Mutating a minibinder against a Pseudomonas phosphopantetheinyl transferase

The target was a 4'-phosphopantetheinyl transferase family protein from Pseudomonas aeruginosa, possibly just one domain of it. All structures and effects described here were computed, not measured in an experiment.

Target sequence: PEMSRGLGDVYKRQAAISGSITHGDRWAAALVAARGDWRGLGLDVETLLEAERARYLHGEILTEGERLRFADDLERRTGLLVTLAFSLKESLFKALYPLVGKRFYFEHAELLEWRADGQARLRLLTDLSPEWRHGSELDAQFAVLDERLLSLVAVCLLYTSPSPRDIS

Starting design, 66 residues: MKIKKIEIFEDDDEDEDYKIYYFRLESENGIIEVIFKVAKDSNDKLFELIKKMFLNLAERLEEEER

Structure prediction before any mutation:
């Protein structure tokens, strides 16, 4: 709950950790500052799930919409897809929670697309605040190295024109 | 939003068993600053991958300036 620290003591806390350190991966990351039009940043690191584990977890992590949208990926690259969705939603939560003050869960967001070059796009499926409503979209990034996936969601004052015309 | 300054480097940590990766993007109206602490025997490609992610972020912000 103290991840929304101010800017004054940031260098004193450069060893603070916002990501996880697990045996064998030996690294961590901390958001040191986010000011002005940079409203938030979420980072997450996950070990790629093996296919069996991913199939076990996919119902908790993916919405029905995501399962249908990415049916081929779910069949062919189960571990990658499920890990990607999980990590992106974790980064999304870390980026938005300090701004909205409201918890939300895997069913409240969905992956819209992802590309081999590491770009992805997410959509909210619930209202979190007047600024962050159902249908709001955010850009995201990811990278894979050594059986791990790193994701990043940055929030800044980008204009969007979300219209919930198709919510009914 | 214009990116005014990008500061990216790696250095040894005071603990010498670790390296520090430092990333700072300064725009007209704001700053994002992130530090990674990684074991010295970490894959050398990690720094370059994270650097690419931050540079992509800067590039997208400049593309949206109108």
């Amino acid at each position: 709950p103290e991840m929304s620290r101010g800017l004054g003591d940031v260098y004193k806390r450069q060893a603070a950790i916002s990501g996880s350190i697990t045996h064998g991966d030996r690294w961590a990351a901390a958001l040191v500052a986010a000011r002005g039009d940079w409203r938030g940043l979420g980072l997450d690191v996950e070990t790629l799930l093996e296919a069996e584990r991913a199939r076990y977890l996919h119902g908790e992590i993916l919405t029905e919409g995501e399962r249908l949208r990415f049916a081929d990926d779910l069949e062919r690259r189960t571990g990658l897809l499920v890990t990607l969705a999980f990590s992106l939603k974790e980064s999304l939560f870390k980026a938005l929670y300090p701004l909205v003050g409201k918890r939300f869960y895997f069913e409240h967001a969905e992956l819209l697309e992802w590309r081999a070059d590491g770009q992805a796009r997410l959509r909210l499926l619930t209202d979190l605040s007047p600024e962050w409503r159902h249908g709001s979209e955010l850009d995201a990034q990811f990278a894979v190295l050594d059986e791990r996936l790193l994701s990043l969601v940055a929030v800044c004052l980008l204009y969007t024109s979300p219209s919930p015309r198709d919510i009914s | 939003m214009k990116i005014k300054k990008i500061e990216i480097f790696e250095d040894d940590d005071e603990d010498e068993d670790y390296k520090i990766y430092y990333f700072r993007l300064e725009s007209e109206n704001g700053i994002i600053e992130v530090i990674f602490k990684v074991a010295k025997d970490s894959n050398d490609k990690l720094f370059e991958l994270i650097k690419k992610m931050f540079l992509n972020l800067a590039e997208r912000l400049e593309e949206e300036e109108r």

The binder's third strand paired backbone to backbone with the target stretch from R26 to A33. Its helix lay across the target's sheet, setting nonpolar side chains against L145, L150, L152 and W38. Salt bridges joined binder D41 to target R26, and binder R60 to target D139. Every mutation below is in the binder.

1. The first round tried N29->R + N43->D + R60->N. Loop residues N29 and N43 had hydrogen-bonded to target D37 and D146 respectively, and helix residue R60 held its salt bridge. Predicted affinity was much lower. The hydrogen bonds and the bridge disappeared, and D43 put a negative charge beside target D146, probably adding repulsion to the losses.

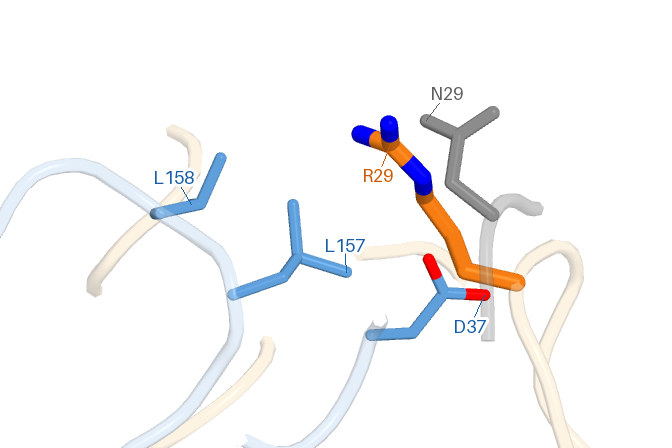
N29->R near target D37, L157 and L158, with the old side chain in gray, the new one in orange and target residues in blue. Throughout, dashed lines are the polar contacts of just the one model drawn; the discussion ignores those that don't recur across predictions.

2. Next came I32->F + L57->I + R60->I. Strand residue I32 and helix residue L57 had both leaned on target W38, while R60 paired with target D139. The calculation strongly disfavored the set. F32 reached target L31 and L41, but I60 made little contact, and backbone bonds to target R35 and D37 vanished. The extra packing apparently could not compensate.

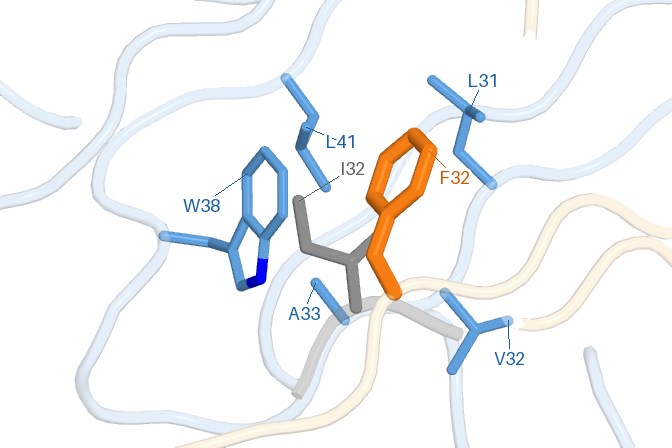
I32->F among target L31, V32, A33, W38 and L41.

3. In S42->Y + I50->F + N56->K, loop residue S42 had only grazed target R26. On the helix, I50 had touched target L150 and N56 had hydrogen-bonded to target Q141. Predicted affinity was higher, and this became the best design so far. The binder shifted, with F50 reaching target A29, L43, V45 and L150. Y42 lay against target R26 and W27 and hydrogen-bonded to R148, while K56 made little contact. The aromatic rings plausibly filled space the smaller residues had left, though neither was tested alone.

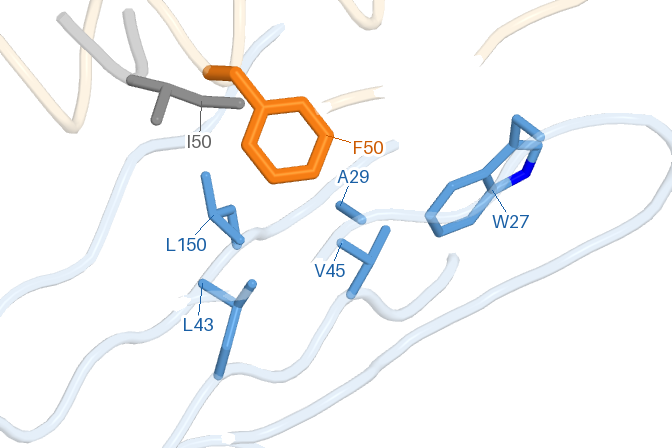
I50->F with target W27, A29, L43, V45 and L150.

4. On that new background came I35->L + D44->L + R60->G. Strand residue I35 had touched target L7, while loop residue D44 and R60 formed salt bridges with target R148 and D139. The calculation disfavored the variant. L35 kept the same contacts, but both bridges went, which may explain the drop. Glycine also tends to destabilize helices.

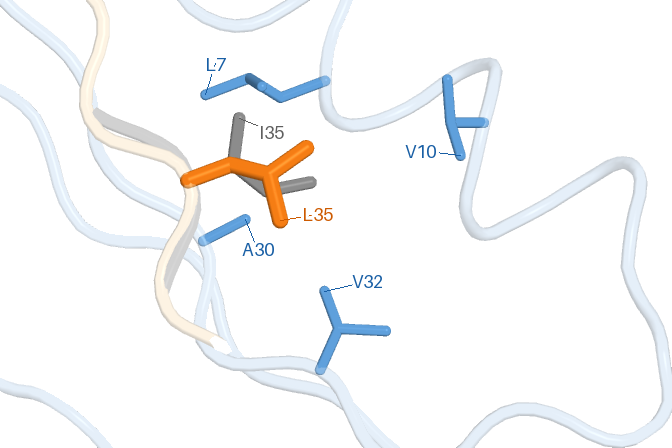
I35->L beside target L7, V10, A30 and V32.

5. This round combined N29->R + I32->L + F36->K + R66->Q. N29 had rested on target Y159, I32 on target L31 and W38, and strand residue F36 on target W27; R66 had no lasting partner. The calculation favored the combination, making it the best design so far. L32 added target L41, R29 lay against target C156, K36 touched target A29, and Q66 stayed free. Leucine may have suited the nonpolar patch better, but the credit is shared. N29->R had also appeared in round 1, so its value may depend on its company.

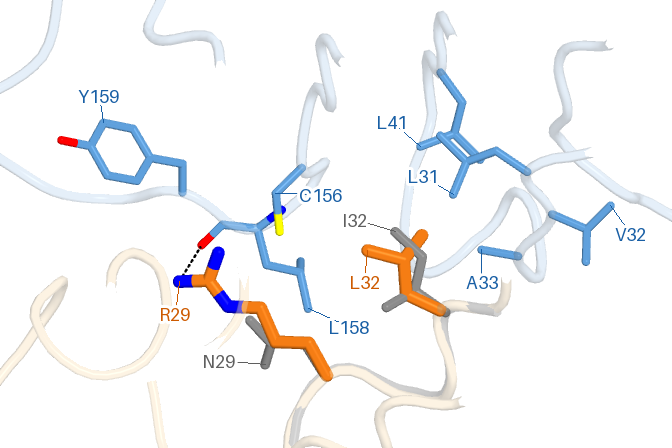
N29->R and I32->L with target L31, V32, A33, L41, C156, L158 and Y159.

6. The updated design received R29->L + K37->I + L61->A + E65->F. R29 had touched target C156, strand residue K37 had touched target M3 and bonded to the A28 backbone, helix residue L61 had met target W38, and E65 had skimmed target Y159. Predicted affinity fell sharply. L29 and F65 found target L158 and Y159, but I37 lost the backbone bond and A61 lost contact. Weaker strand pairing and packing probably outweighed the gains.

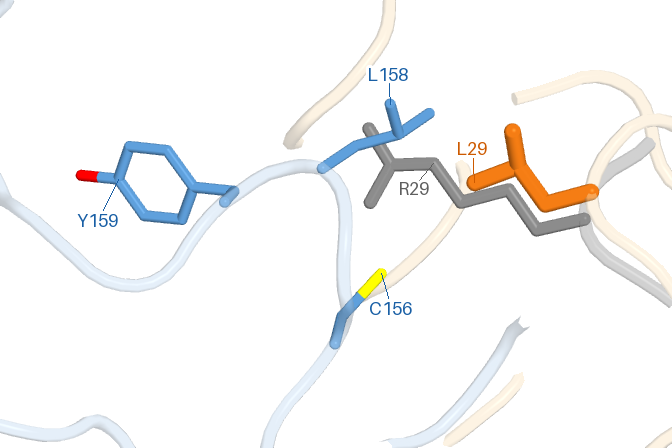
R29->L near target C156, L158 and Y159.

7. R29->K + D44->H + E63->V replaced R29 on target C156, D44 on target W27 and R148, and helix residue E63, which brushed target Q119. The calculation strongly disfavored it. K29 moved to target L158, H44 and V63 had no stable partners, and binder L46 and R60 lost contacts too. Keeping the positive charge at position 29 was apparently not enough.

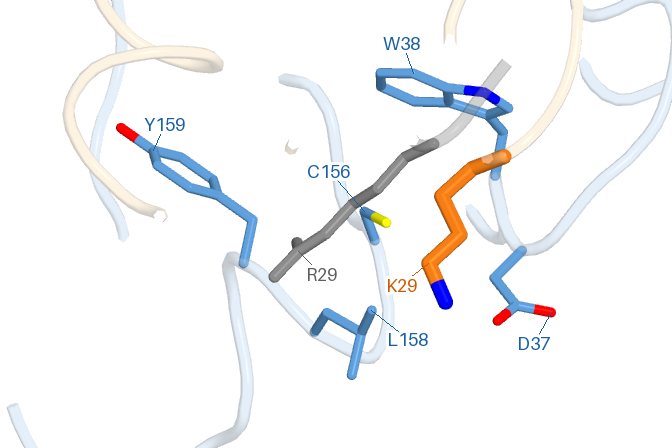
R29->K with target D37, W38, C156, L158 and Y159.

8. Then came L32->V + K37->E + L46->F + R60->D. L32 had met target L31, W38 and L41; K37, target M3 and A28; helix residue L46, target W27 and R148; and R60, target Q119, D139 and Q141. Predicted affinity was far lower. F46 gained target V45, but the shorter V32 lost target L31 and L41, E37 left target M3, and D60 could not pair with the acidic target D139. Any of these could have contributed.

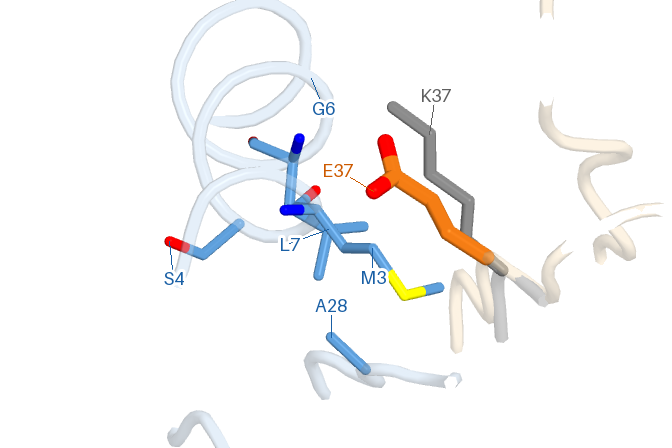
K37->E near target M3, S4, G6, L7 and A28.

9. In S27->T + R60->N + E63->K, strand residue S27 and E63 had made little or no contact, while R60 bridged to target D139. Predicted affinity was essentially unchanged, and the round 5 design was kept. T27 and K63 remained peripheral. N60 gave up the bridge but still touched target Q119 and hydrogen-bonded to Q141. The bridge therefore seemed dispensable here, which cautions against blaming earlier drops on it alone.

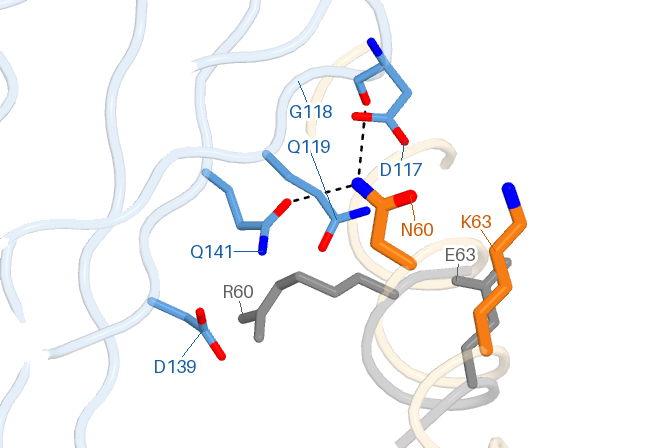
R60->N and E63->K with target D117, G118, Q119, D139 and Q141.

10. V38->Q + E64->Q + E65->K changed a strand residue resting on target W27 and two tail glutamates, near target D139 and Y159. The calculation disfavored the result. Q64 removed a like-charge pairing, K65 had no partner, and Q38 still touched target W27. The contacts did not clearly explain the decline.

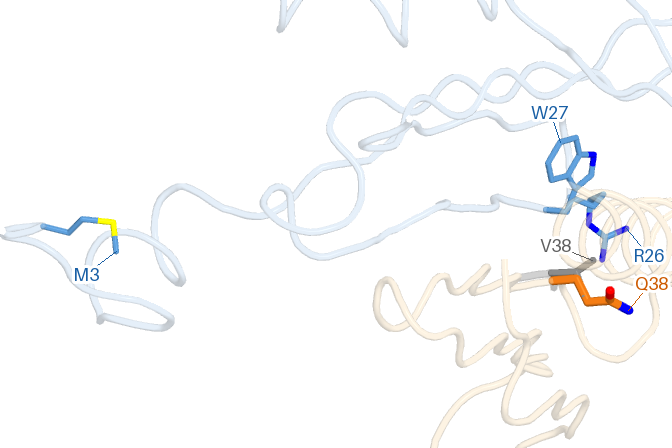
V38->Q beside target M3, R26 and W27.

11. The next set was R29->Y + I35->V + M53->K. R29 had touched target C156, and I35 target L7 and V10. Helix residue M53 had nestled among target Q141, F142, A143, L150 and L152. Predicted affinity was much lower, with no reliable binding arrangement. Burying a lysine charge in that largely nonpolar site was a plausible cause.

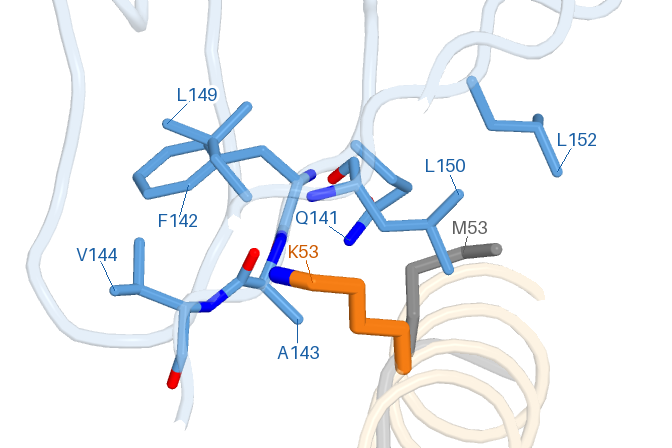
M53->K, overlaid on the earlier design's pose, with target Q141, F142, A143, V144, L149, L150 and L152.

12. K37->L + D44->E + R60->Q + E63->D altered K37 at target M3 and A28, D44 at target W27 and R148, R60 at target Q119, D139 and Q141, and the marginal E63. The calculation strongly disfavored this variant. The binder shifted, L37 lost the backbone bond, and the other new residues made little or no contact. As in round 6, the strand pairing may have loosened.

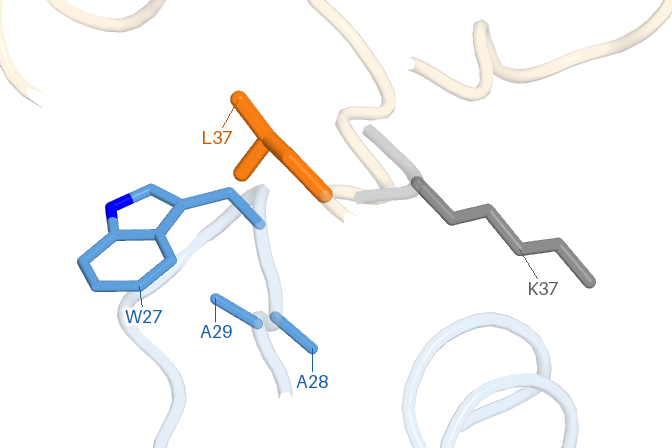
K37->L with target W27, A28 and A29, the old binder overlaid on the new pose.

13. In E33->M + L46->Y + F50->Q + E64->I, strand residue E33 had bonded to the backbone of target V32, and E64 had sat near target D139. L46 had touched target W27 and R148, and F50 target A29, V45 and L150. Predicted affinity dropped steeply, and the binder could not be placed with confidence. A polar glutamine probably suited the greasy site at position 50 poorly.

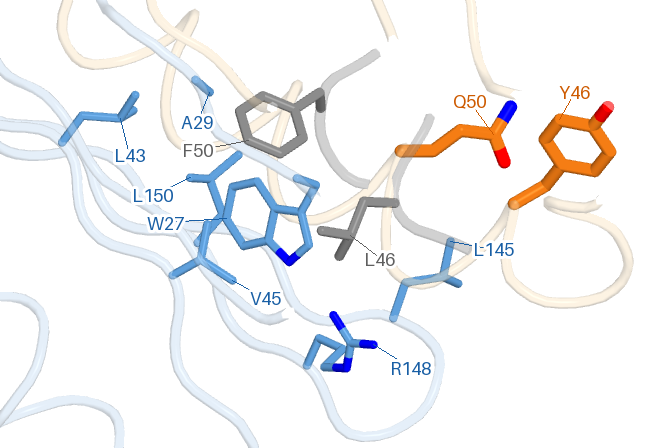
F50->Q and L46->Y, overlaid on the earlier design's pose, with target W27, A29, L43, V45, L145, R148 and L150.

14. K37->E + A39->T + K52->F + E64->D followed. K37 and strand residue A39 had paired with target A28 and R26, helix residue K52 had touched target A143 and bonded to the V144 backbone, and E64 had neighbored target D139. Predicted affinity was lower. The strand pairing survived and D64 had no partner, but E37 left target M3 and F52 could not make the hydrogen bond. Those last losses may account for the result.

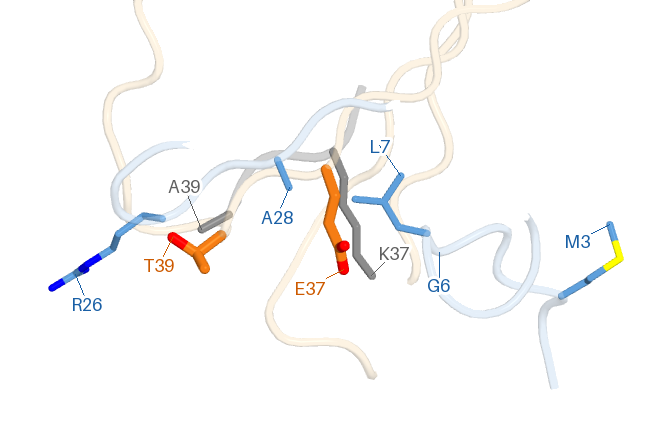
K37->E and A39->T with target M3, G6, L7, R26 and A28.

15. A39->P + L49->E + R60->N changed A39, paired with target R26, and R60, bridged to target D139. Helix residue L49 had lain among target A143, V144, L145, R148 and L150. The calculation strongly disfavored the set and gave no dependable placement. Since R60->N had been tolerated in round 9, suspicion fell on the others: proline cannot donate a backbone hydrogen bond, and glutamate would bring charge into a mostly nonpolar site.

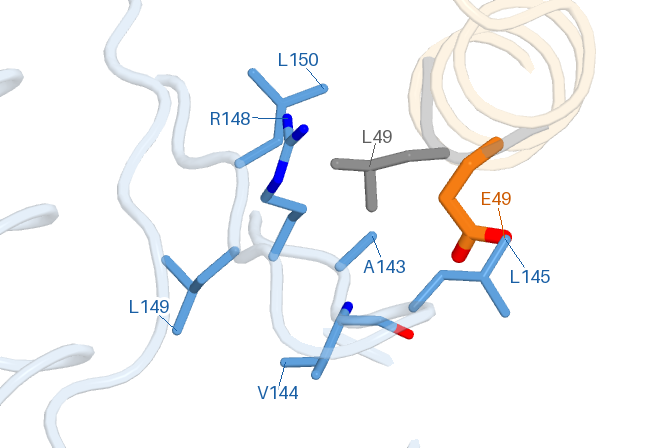
L49->E, overlaid on the earlier design's pose, with target A143, V144, L145, R148, L149 and L150.

16. In R29->N + I31->Q + F50->L + K56->P, R29 had touched target C156 and F50 target A29, V45 and L150, while I31 and K56 had only grazed the target. Predicted affinity was far lower, leaving the arrangement uncertain. Proline may have disrupted the helix, and leucine may have underfilled the phenylalanine's site.

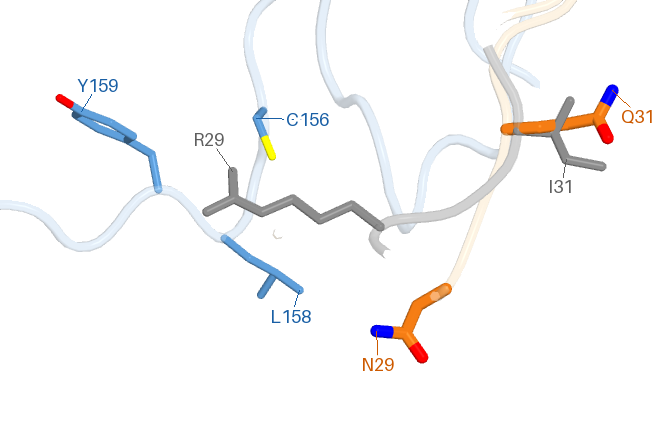
R29->N and I31->Q, overlaid on the earlier design's pose, near target C156, L158 and Y159.

17. Y18->R + E48->L + L49->M replaced strand residue Y18 on target M3, helix residue E48 skimming target L145, and L49 in its site around target V144 and L150. The calculation strongly disfavored it. R18 and L48 kept similar contacts, M49 traded target A143 for L149, and binder K52 lost its hold. These modest changes did not explain so large a drop.

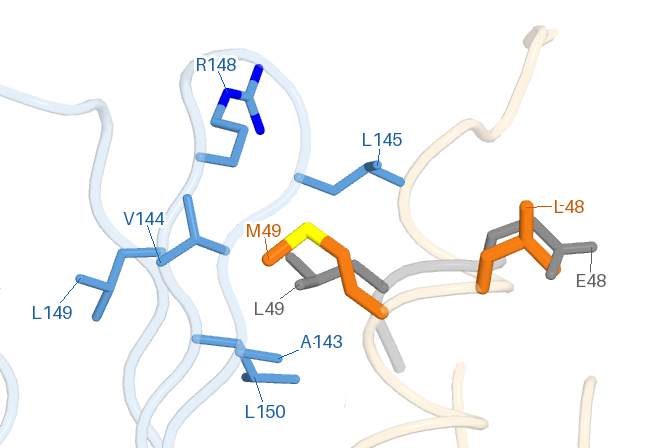
L49->M and E48->L with target A143, V144, L145, R148, L149 and L150.

18. L49->M + F50->V + K52->M changed the helix where L49 and F50 had flanked target L150 and K52 had bonded to target V144. Predicted affinity was lower. M49 kept the leucine's contacts and added target L149, but V50 touched only target L150 and M52 had no stable partner. Lost bulk and the lost hydrogen bond were the likely costs.

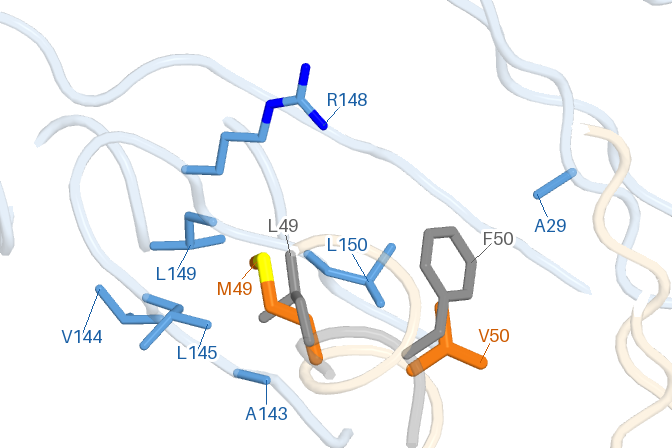
L49->M and F50->V with target A29, A143, V144, L145, R148, L149 and L150.

The best design overall came from round 5 and carried N29->R + I32->L + F36->K + S42->Y + I50->F + N56->K + R66->Q. Its interface was confidently modelled, and its predicted affinity was higher than the starting design's.

Final design: MKIKKIEIFEDDDEDEDYKIYYFRLESERGILEVIKKVAKDYNDKLFELFKKMFLKLAERLEEEEQ

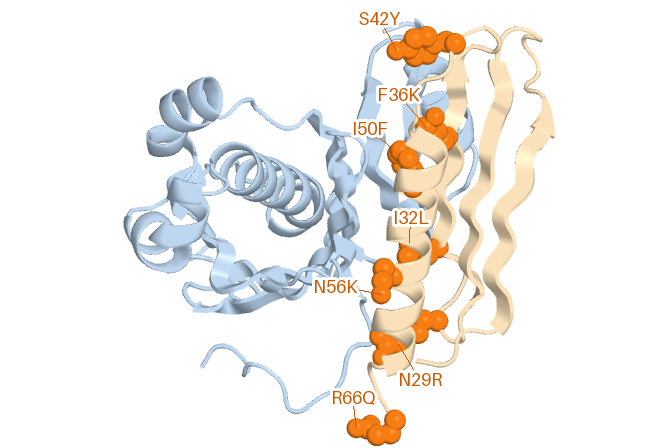
The final complex, with the target in pale blue, the binder in pale orange and side chains that differ from the start as orange spheres.

Because mutations always came in groups, preferences at single positions remain inferences. The predictions favored a binder strand that paired through positions 33, 35, 37 and 39 with target V32, A30, A28 and R26. Beside it, they favored a nonpolar helix face of L46, L49, F50, M53, L57 and L61, with a large aromatic at 50 reaching target A29, V45 and L150. Binder L32 suited the patch of target L31, W38 and L41.

Around the rim, the predictions favored keeping binder R29, K37, Y42, D44 and K52, while position 60 accepted arginine or asparagine bonding to target Q141. The changes to avoid were charged or polar residues at 49, 50 and 53, smaller side chains at 32, 50 and 61, an acid facing target D146, and proline in the pairing strand or the helix.